Reshaping a minibinder against a bacterial histone acetyltransferase

The target was a histone acetyltransferase from a Burkholderiaceae bacterium, or possibly one domain of it. The site comprised a strand near its amino terminus, the flanking loops and a neighbouring helix.

Target sequence: MEGIQLRNMREPDIAAVFAIQREQYGDGFIEPDHVLSARLAAFPQTAWVAADDAGICAYLVGYPSVVGQVTPLGGIFAAHEHPDTMYLHDLAVARRATGSGVAGALIRHAWRTGIGMGVHCSSLVSVQDSQAFWRRHGYGELGLMDERQQEHLATYGQAANYMVRTLD

Starting 87-residue minibinder: MKSTYKAKENGESIEIIIDDKGISLYVDAADGENFMIYFPSKYKRLLKEGKMSKKEKREFIEETLKEFPEMKKYKKLLFKAFGLKED

Modelled complex:
Amino acid sequence: MEGIQLRNMREPDIAAVFAIQREQYGDGFIEPDHVLSARLAAFPQTAWVAADDAGICAYLVGYPSVVGQVTPLGGIFAAHEHPDTMYLHDLAVARRATGSGVAGALIRHAWRTGIGMGVHCSSLVSVQDSQAFWRRHGYGELGLMDERQQEHLATYGQAANYMVRTLD
Amino acid sequence: MKSTYKAKENGESIEIIIDDKGISLYVDAADGENFMIYFPSKYKRLLKEGKMSKKEKREFIEETLKEFPEMKKYKKLLFKAFGLKED
């Protein structure tokens, strides 16, 4: 049939998530599976998978954070006492599911989860040529004033941009 | 065009959003295990309008319960969200 189920990620999903990461990012940006597992253990409510009839075809991981704070590449998801944004760290779609709309569905699911948690923004770092994709989803660039956060952003390379949108 | 249908009962809720992206069926389960089912391009003729007829709403419920048997416990909420009576 044609339904795609989006649900919270579980530990047994990590192997499939890692396989999608390998397919999409290549060696230079791979985060180890123990990092993926640790993030899932810390923030199980903001890690998602999408599954079609062939299995897991996409994932999205994030956590409640503070606007202006950037998670460095390979870094842990730090807990915040007063989060105000749904931070989206990593979104990847298996090649077989490209063009299905599943990326947008995962993003909208994360926004809805954020609203339910009481945050009114979503934030992320766009890398390489993904900036136009995120602008189509309503994100805009925001300058970082803090030097430590600029250093965290720099871990993604010179073309990385910090982007934020409000949640309705 | 966008249509939104909601129902809530006993700590559970259903939200159905129909727009140019497809149909998004959100389930807020009583145990906190929330999920959604996304139907890309379902009912293509109506995606531009963002609206289902009464017959199409019934067909959507029937097909959803057939494809996702775990949704059977939400059958009454699905009918309630569309403003329909079970037959």

Every structure and every effect on binding here came from computation, not experiment. Each mutant was made from the best binder so far, which I call the template.

We began with p.Lys21Asp and p.Tyr38Lys. The binder's loop residue Lys21 had rested against target Arg108, while Tyr38, on its fourth strand, paired backbones with target Ile4 and covered Gly101 and Ala105. Set against the template, the mutant was predicted to bind far worse. It could not be placed reliably on the target. Losing the ring may have mattered, but either replacement could have been responsible.

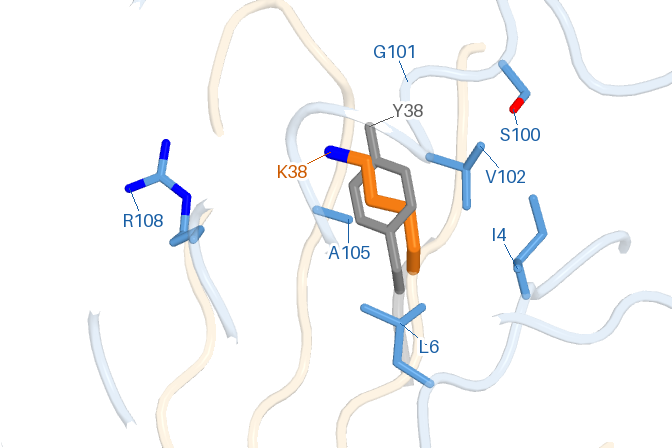
The p.Tyr38Lys replacement, old side chain gray and new orange, with target residues including Ile4, Gly101 and Ala105 in blue. Throughout, dashed lines are the polar contacts of just the one model drawn; a bond that most other predictions lack is treated as absent in the text.

Next, p.Phe35Ala removed a fourth-strand ring that lay against target Arg7. Relative to the template, this made a poorer predicted binder. Alanine only grazed target Leu6, and binder Glu33 lost its salt bridge to target Arg10. The ring probably gave Arg7 a broad surface and steadied the nearby loop.

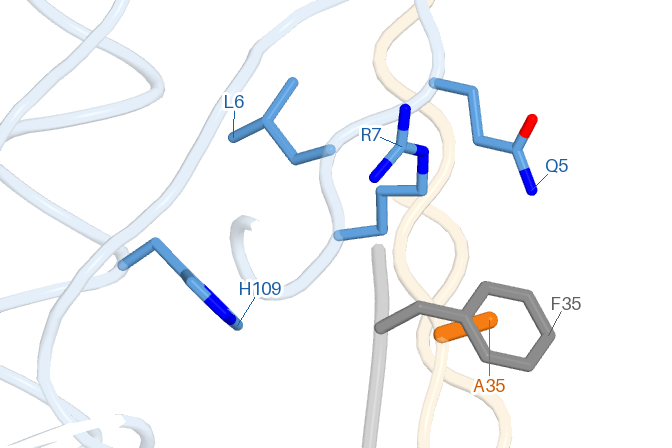
The p.Phe35Ala replacement beside target Gln5, Leu6, Arg7 and His109.

The pair p.Tyr38Phe and p.Phe39Tyr moved a hydroxyl between adjacent rings, the first over target Gly101 and Ala105, the second against Gly3. With both in place, predicted binding rose, and this became the template. Phe38 kept its predecessor's contacts and Tyr39 also reached target Glu2, although binder Ile37 left target Gly3 and binder Glu67 left target Met1. The longer reach may have helped, but this mutant alone could not apportion the credit.

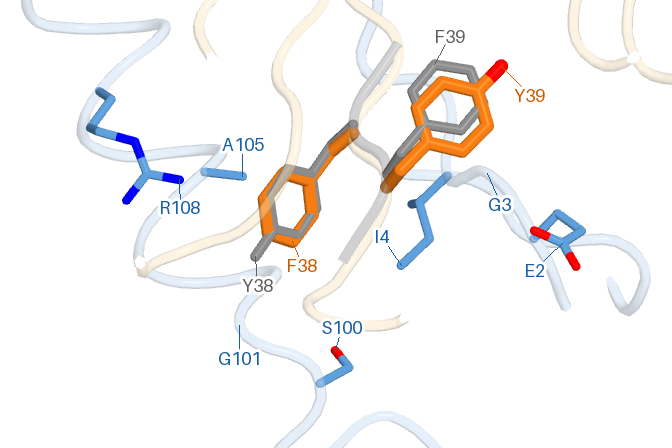
The p.Tyr38Phe and p.Phe39Tyr replacements near target Glu2, Gly3, Gly101 and Ala105.

Then came p.Tyr26Trp and p.Glu67Thr. Tyr26, on the third strand, had touched target Arg112; Glu67, on the second helix, had touched target Glu2 and hydrogen-bonded to the Gly3 backbone. Their computed effect was to reduce binding. Tryptophan added contact with target His109, which binder Met36 lost, and threonine touched only target Met1. Crowding near the histidine or the missing hydrogen bond could explain the decline.

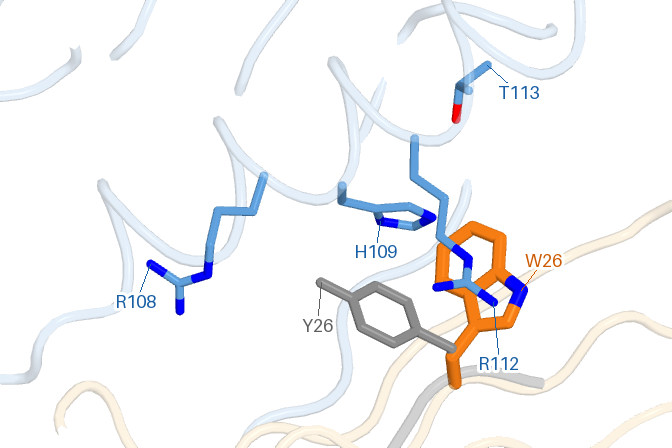
The p.Tyr26Trp replacement beside target Arg108, His109, Arg112 and Thr113.

With p.Met36Ser we returned to the fourth strand, where methionine paired backbones with target Leu6 and leaned on Leu6 and His109. The binder carrying serine outperformed the template in predicted binding and took its place. Serine kept the pairing and hydrogen-bonded to target His109, while binder Ile37 regained target Gly3. A small polar partner apparently suited the histidine better than a long, greasy one.

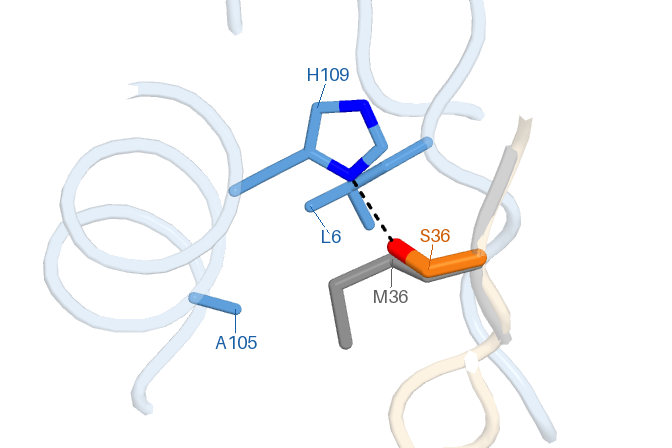
The p.Met36Ser replacement beside target Leu6, Ala105 and His109.

The next mutant combined p.Ser36Ile, at that partner of target His109, with p.Phe60Trp, at a second-helix ring touching target Met1. Compared with the template, its modelled binding was far inferior. Isoleucine lay against target Leu6 and His109 without the side-chain hydrogen bond, tryptophan stayed on Met1, and binder Glu70 lost its hydrogen bond to target Gln5. The missing hydroxyl was a plausible cause, though the bulkier tryptophan may have contributed.

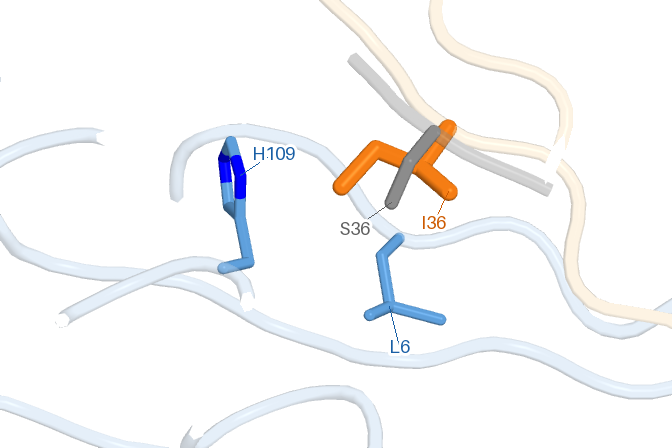
The p.Ser36Ile replacement beside target Leu6 and His109.

The replacement p.Asn34Gln lengthened a loop residue that just brushed target Asn8. Relative to the template, it made an equivalent predicted binder and was not kept. Glutamine skimmed target Asn8 and Thr113, probably too lightly to matter. Binder Glu70 again let go of target Gln5, suggesting that this bond was dispensable.

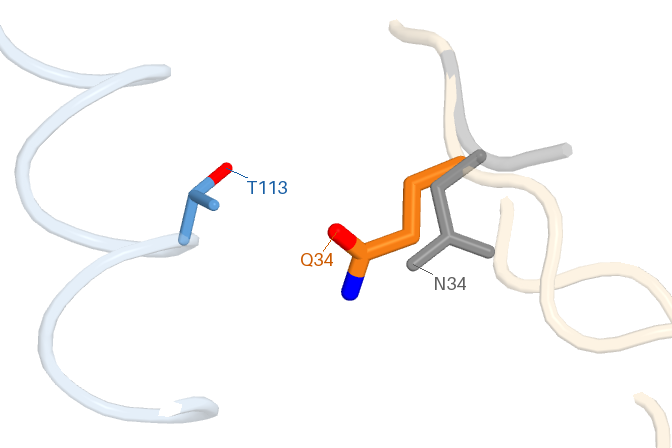
The p.Asn34Gln replacement near target Thr113.

Together, p.Lys21Asn and p.Asp28Ser neutralized the lysine against target Arg108 and a third-strand aspartate salt-bridged to target Arg112. With these in place, computed binding stayed level, and the template stood. Asparagine still met Arg108, but serine made no lasting contact. The salt bridge may have been worth little, or removing a positive charge near Arg108 may have offset its loss.

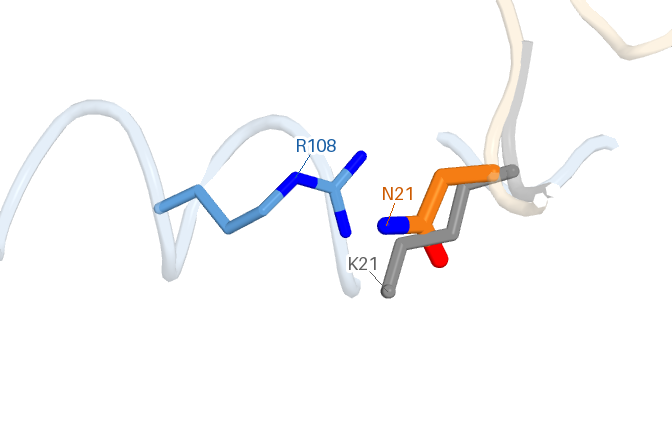
The p.Lys21Asn replacement beside target Arg108.

Next, p.Phe68Tyr added a hydroxyl to a loop ring resting on target Gly3. What this did to predicted binding was essentially nothing, so phenylalanine stayed. Tyrosine kept the contact and hydrogen-bonded to the Gly3 backbone, while binder Glu70 lost target Gln5. The new bond perhaps only repaid the cost of displacing water.

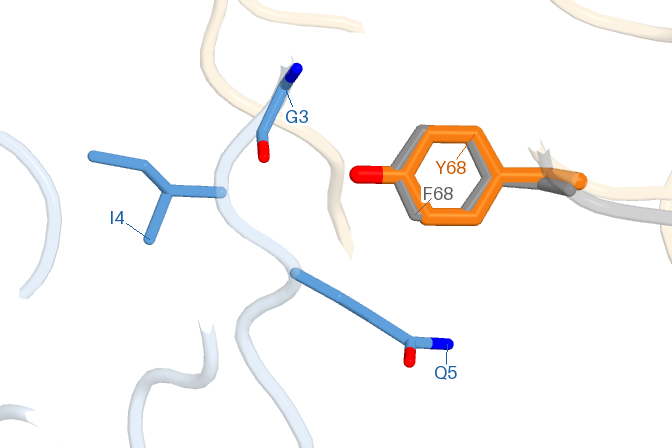
The p.Phe68Tyr replacement beside target Gly3, Ile4 and Gln5.

The replacements p.Tyr26Ala and p.Phe35Tyr altered the rings against target Arg112 and Arg7, respectively. This binder fell far short of the template in modelled binding. Alanine still touched Arg112, but Tyr35 left Arg7 and merely grazed target Leu6 and His109. New contacts elsewhere, including a hydrogen bond from binder Ser24 to target Arg108, apparently could not replace the packing of rings against arginines, although the two replacements' shares were unresolved.

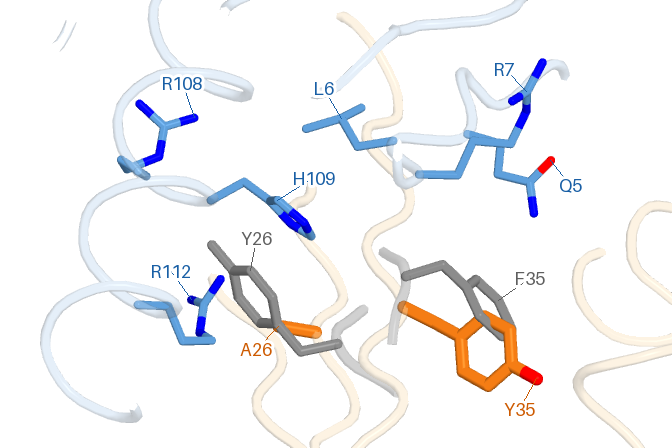
The p.Phe35Tyr and p.Tyr26Ala replacements near target Leu6, Arg7, His109 and Arg112.

Then p.Gly32Ser gave a side chain to a loop glycine in glancing contact with target Gln45. Set against the template, its predicted binding was indistinguishable, and it was left behind. Serine found no stable partner, though binder Glu33 now touched target Asn8. The position seemed peripheral.

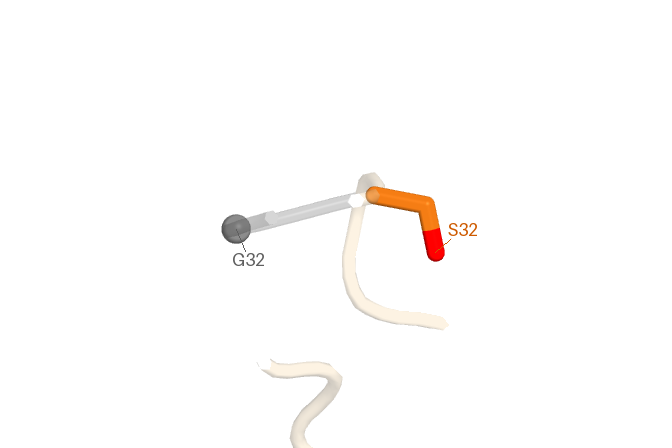
The p.Gly32Ser replacement, with the old binder laid onto the new pose and no target residue close enough to draw.

We moved to p.Glu15Tyr and p.Glu63Asn. Glu15, on the second strand, had formed a salt bridge with target Arg112, and Glu63, on the second helix, had touched target Met1. The pair made a binder predicted to equal the template, which was retained. Tyrosine lay against Arg112, while asparagine hardly reached Met1. A ring against the arginine may have substituted for the charge pair.

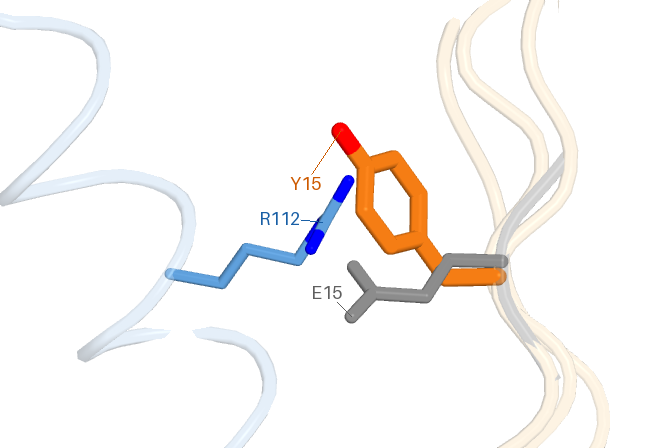
The p.Glu15Tyr replacement beside target Arg112.

The pair p.Phe38Gly and p.Phe68Met exchanged the ring over target Gly101 and Ala105 and the ring on target Gly3. With both in place, predicted binding fell steeply, and no trustworthy arrangement of the complex emerged. Glycine could have both uncovered the target surface and loosened the pairing strand, but the methionine's part could not be separated.

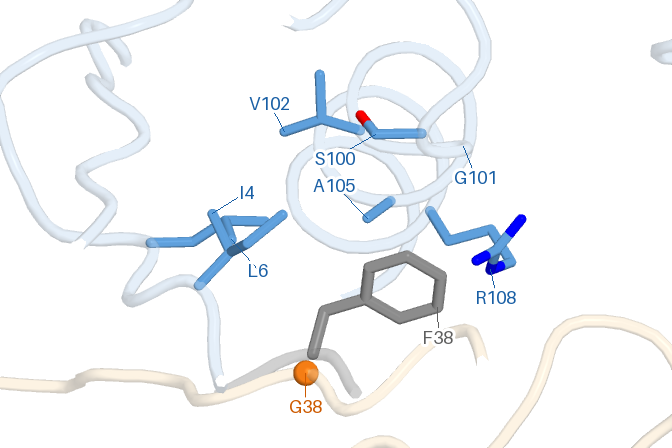
The p.Phe38Gly replacement, laid onto the earlier design's pose, near target Ile4, Gly101 and Ala105.

On its own, p.Phe38Tyr restored the original residue over target Gly101 and Ala105. It did essentially nothing to computed binding and was not adopted. Tyrosine kept those contacts and the pairing with target Ile4, and added Val102. This suggested that the earlier gain from moving the hydroxyl had come mainly from binder Tyr39.

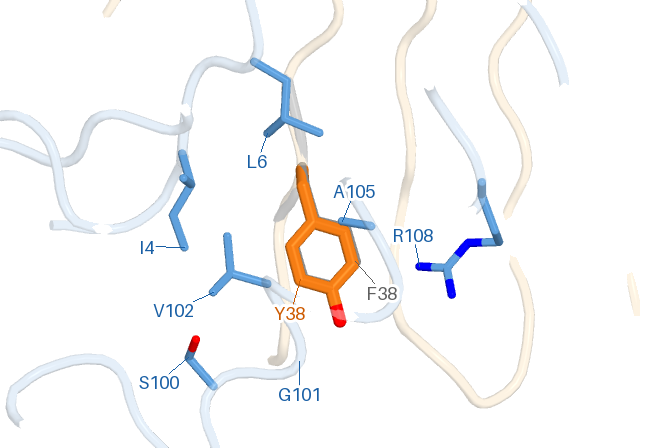
The p.Phe38Tyr replacement near target Ile4, Gly101, Val102 and Ala105.

Next, p.Phe38Trp and p.Phe68Tyr enlarged that same ring and the one on target Gly3. The binder carrying them matched the template in predicted binding without displacing it. Tryptophan spread across target Ile4, Ser100, Gly101, Val102 and Ala105, and tyrosine again bonded to the Gly3 backbone. The patch seemed to accommodate a larger ring without rewarding it.

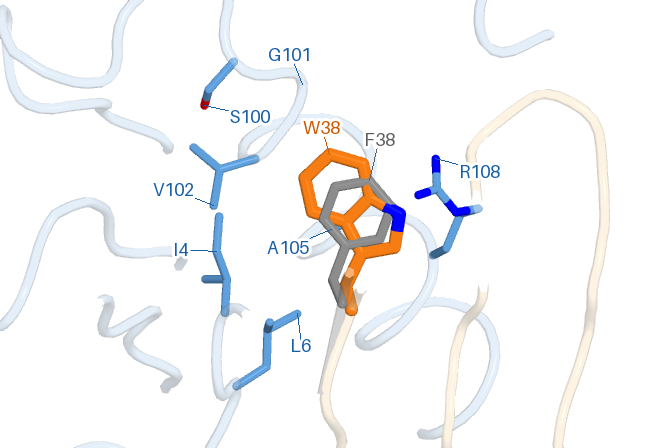
The p.Phe38Trp replacement near target Ile4, Ser100, Gly101, Val102 and Ala105.

Another mutant joined p.Phe38Tyr, over that patch, to p.Glu67Gln, at the glutamate touching target Glu2 and bonded to the Gly3 backbone. Its modelled binding could not be told from the template's, so neither was kept. Tyrosine again added target Val102, and glutamine preserved the glutamate's contacts. Since an amide can also hydrogen-bond, reach may have mattered more than charge at binder position 67.

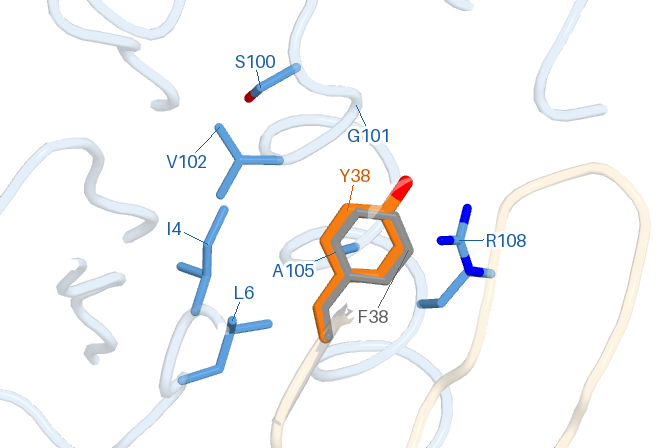
The p.Phe38Tyr replacement with target Ile4, Gly101, Val102 and Ala105.

The replacements p.Lys44Ala and p.Phe79Tyr lay in the first and third helices, where neither original residue had sustained contact with the target. Relative to the template, they made a better predicted binder, and both were carried forward. Neither new residue engaged the target, but binder Tyr43 now touched target Glu2 and hydrogen-bonded to its backbone, while binder Ile37 left target Gly3. The effect was presumably indirect, and the contacts did not reveal which replacement caused it.

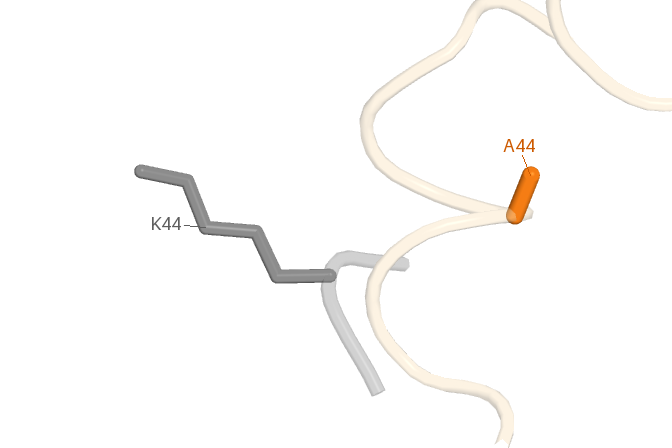
The p.Lys44Ala replacement, with the old binder laid onto the new pose and no target residue near enough to draw.

Then p.Ser36Gly and p.Phe68Ile changed the serine bonded to target His109 and the ring on target Gly3. Their predicted effect was to reduce binding greatly. Glycine kept only the backbone pairing with target Leu6, isoleucine had no lasting contact, and binder Tyr43 and Glu67 lost target Glu2. Losing the hydroxyl, the ring or both probably loosened the interface.

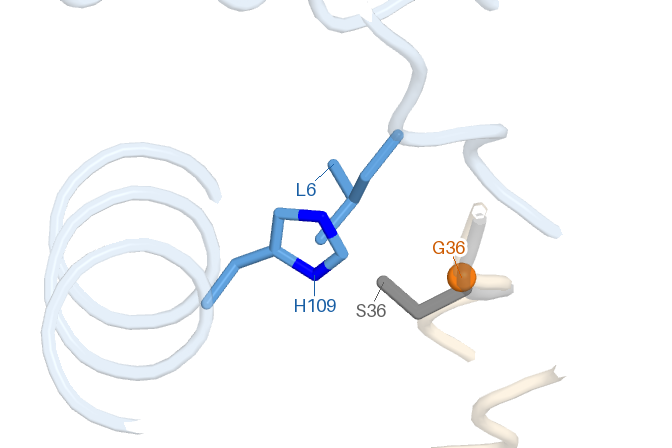
The p.Ser36Gly replacement beside target Leu6 and His109.

The best design overall therefore carried p.Met36Ser, p.Tyr38Phe, p.Phe39Tyr, p.Lys44Ala and p.Phe79Tyr. It was predicted to bind far better than the starting binder, with a confidently modelled interface.

Final sequence: MKSTYKAKENGESIEIIIDDKGISLYVDAADGENFSIFYPSKYARLLKEGKMSKKEKREFIEETLKEFPEMKKYKKLLYKAFGLKED

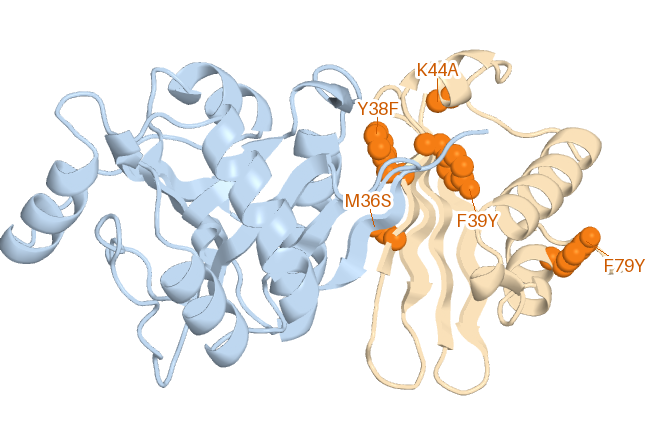
The whole final complex, target pale blue and binder pale orange, with side chains that differ from the start as orange spheres.

So what did this target want? The predictions favored a binder strand paired through positions 36 and 38 with the backbone of target Leu6 and Ile4. Along it, they favored phenylalanine at 35 against target Arg7, serine at 36 bonded to target His109, an aromatic ring at 38 over target Gly101 and Ala105, and probably tyrosine at 39 against the target's amino terminus.

Around that strand, the favored binder kept a ring at 68 on target Gly3, a long hydrogen-bonding side chain at 67, tyrosine at 43 against target Glu2, and tyrosine at 26 against target Arg112. Individual salt bridges to that arginine appeared negotiable, and extra contacts alone promised no gain. The predictions argued against alanine at binder position 35 and, less certainly because the replacements came in pairs, against removing the rings at 38 or 68, losing the hydroxyl at 36, shortening 67, or changing the size of 26.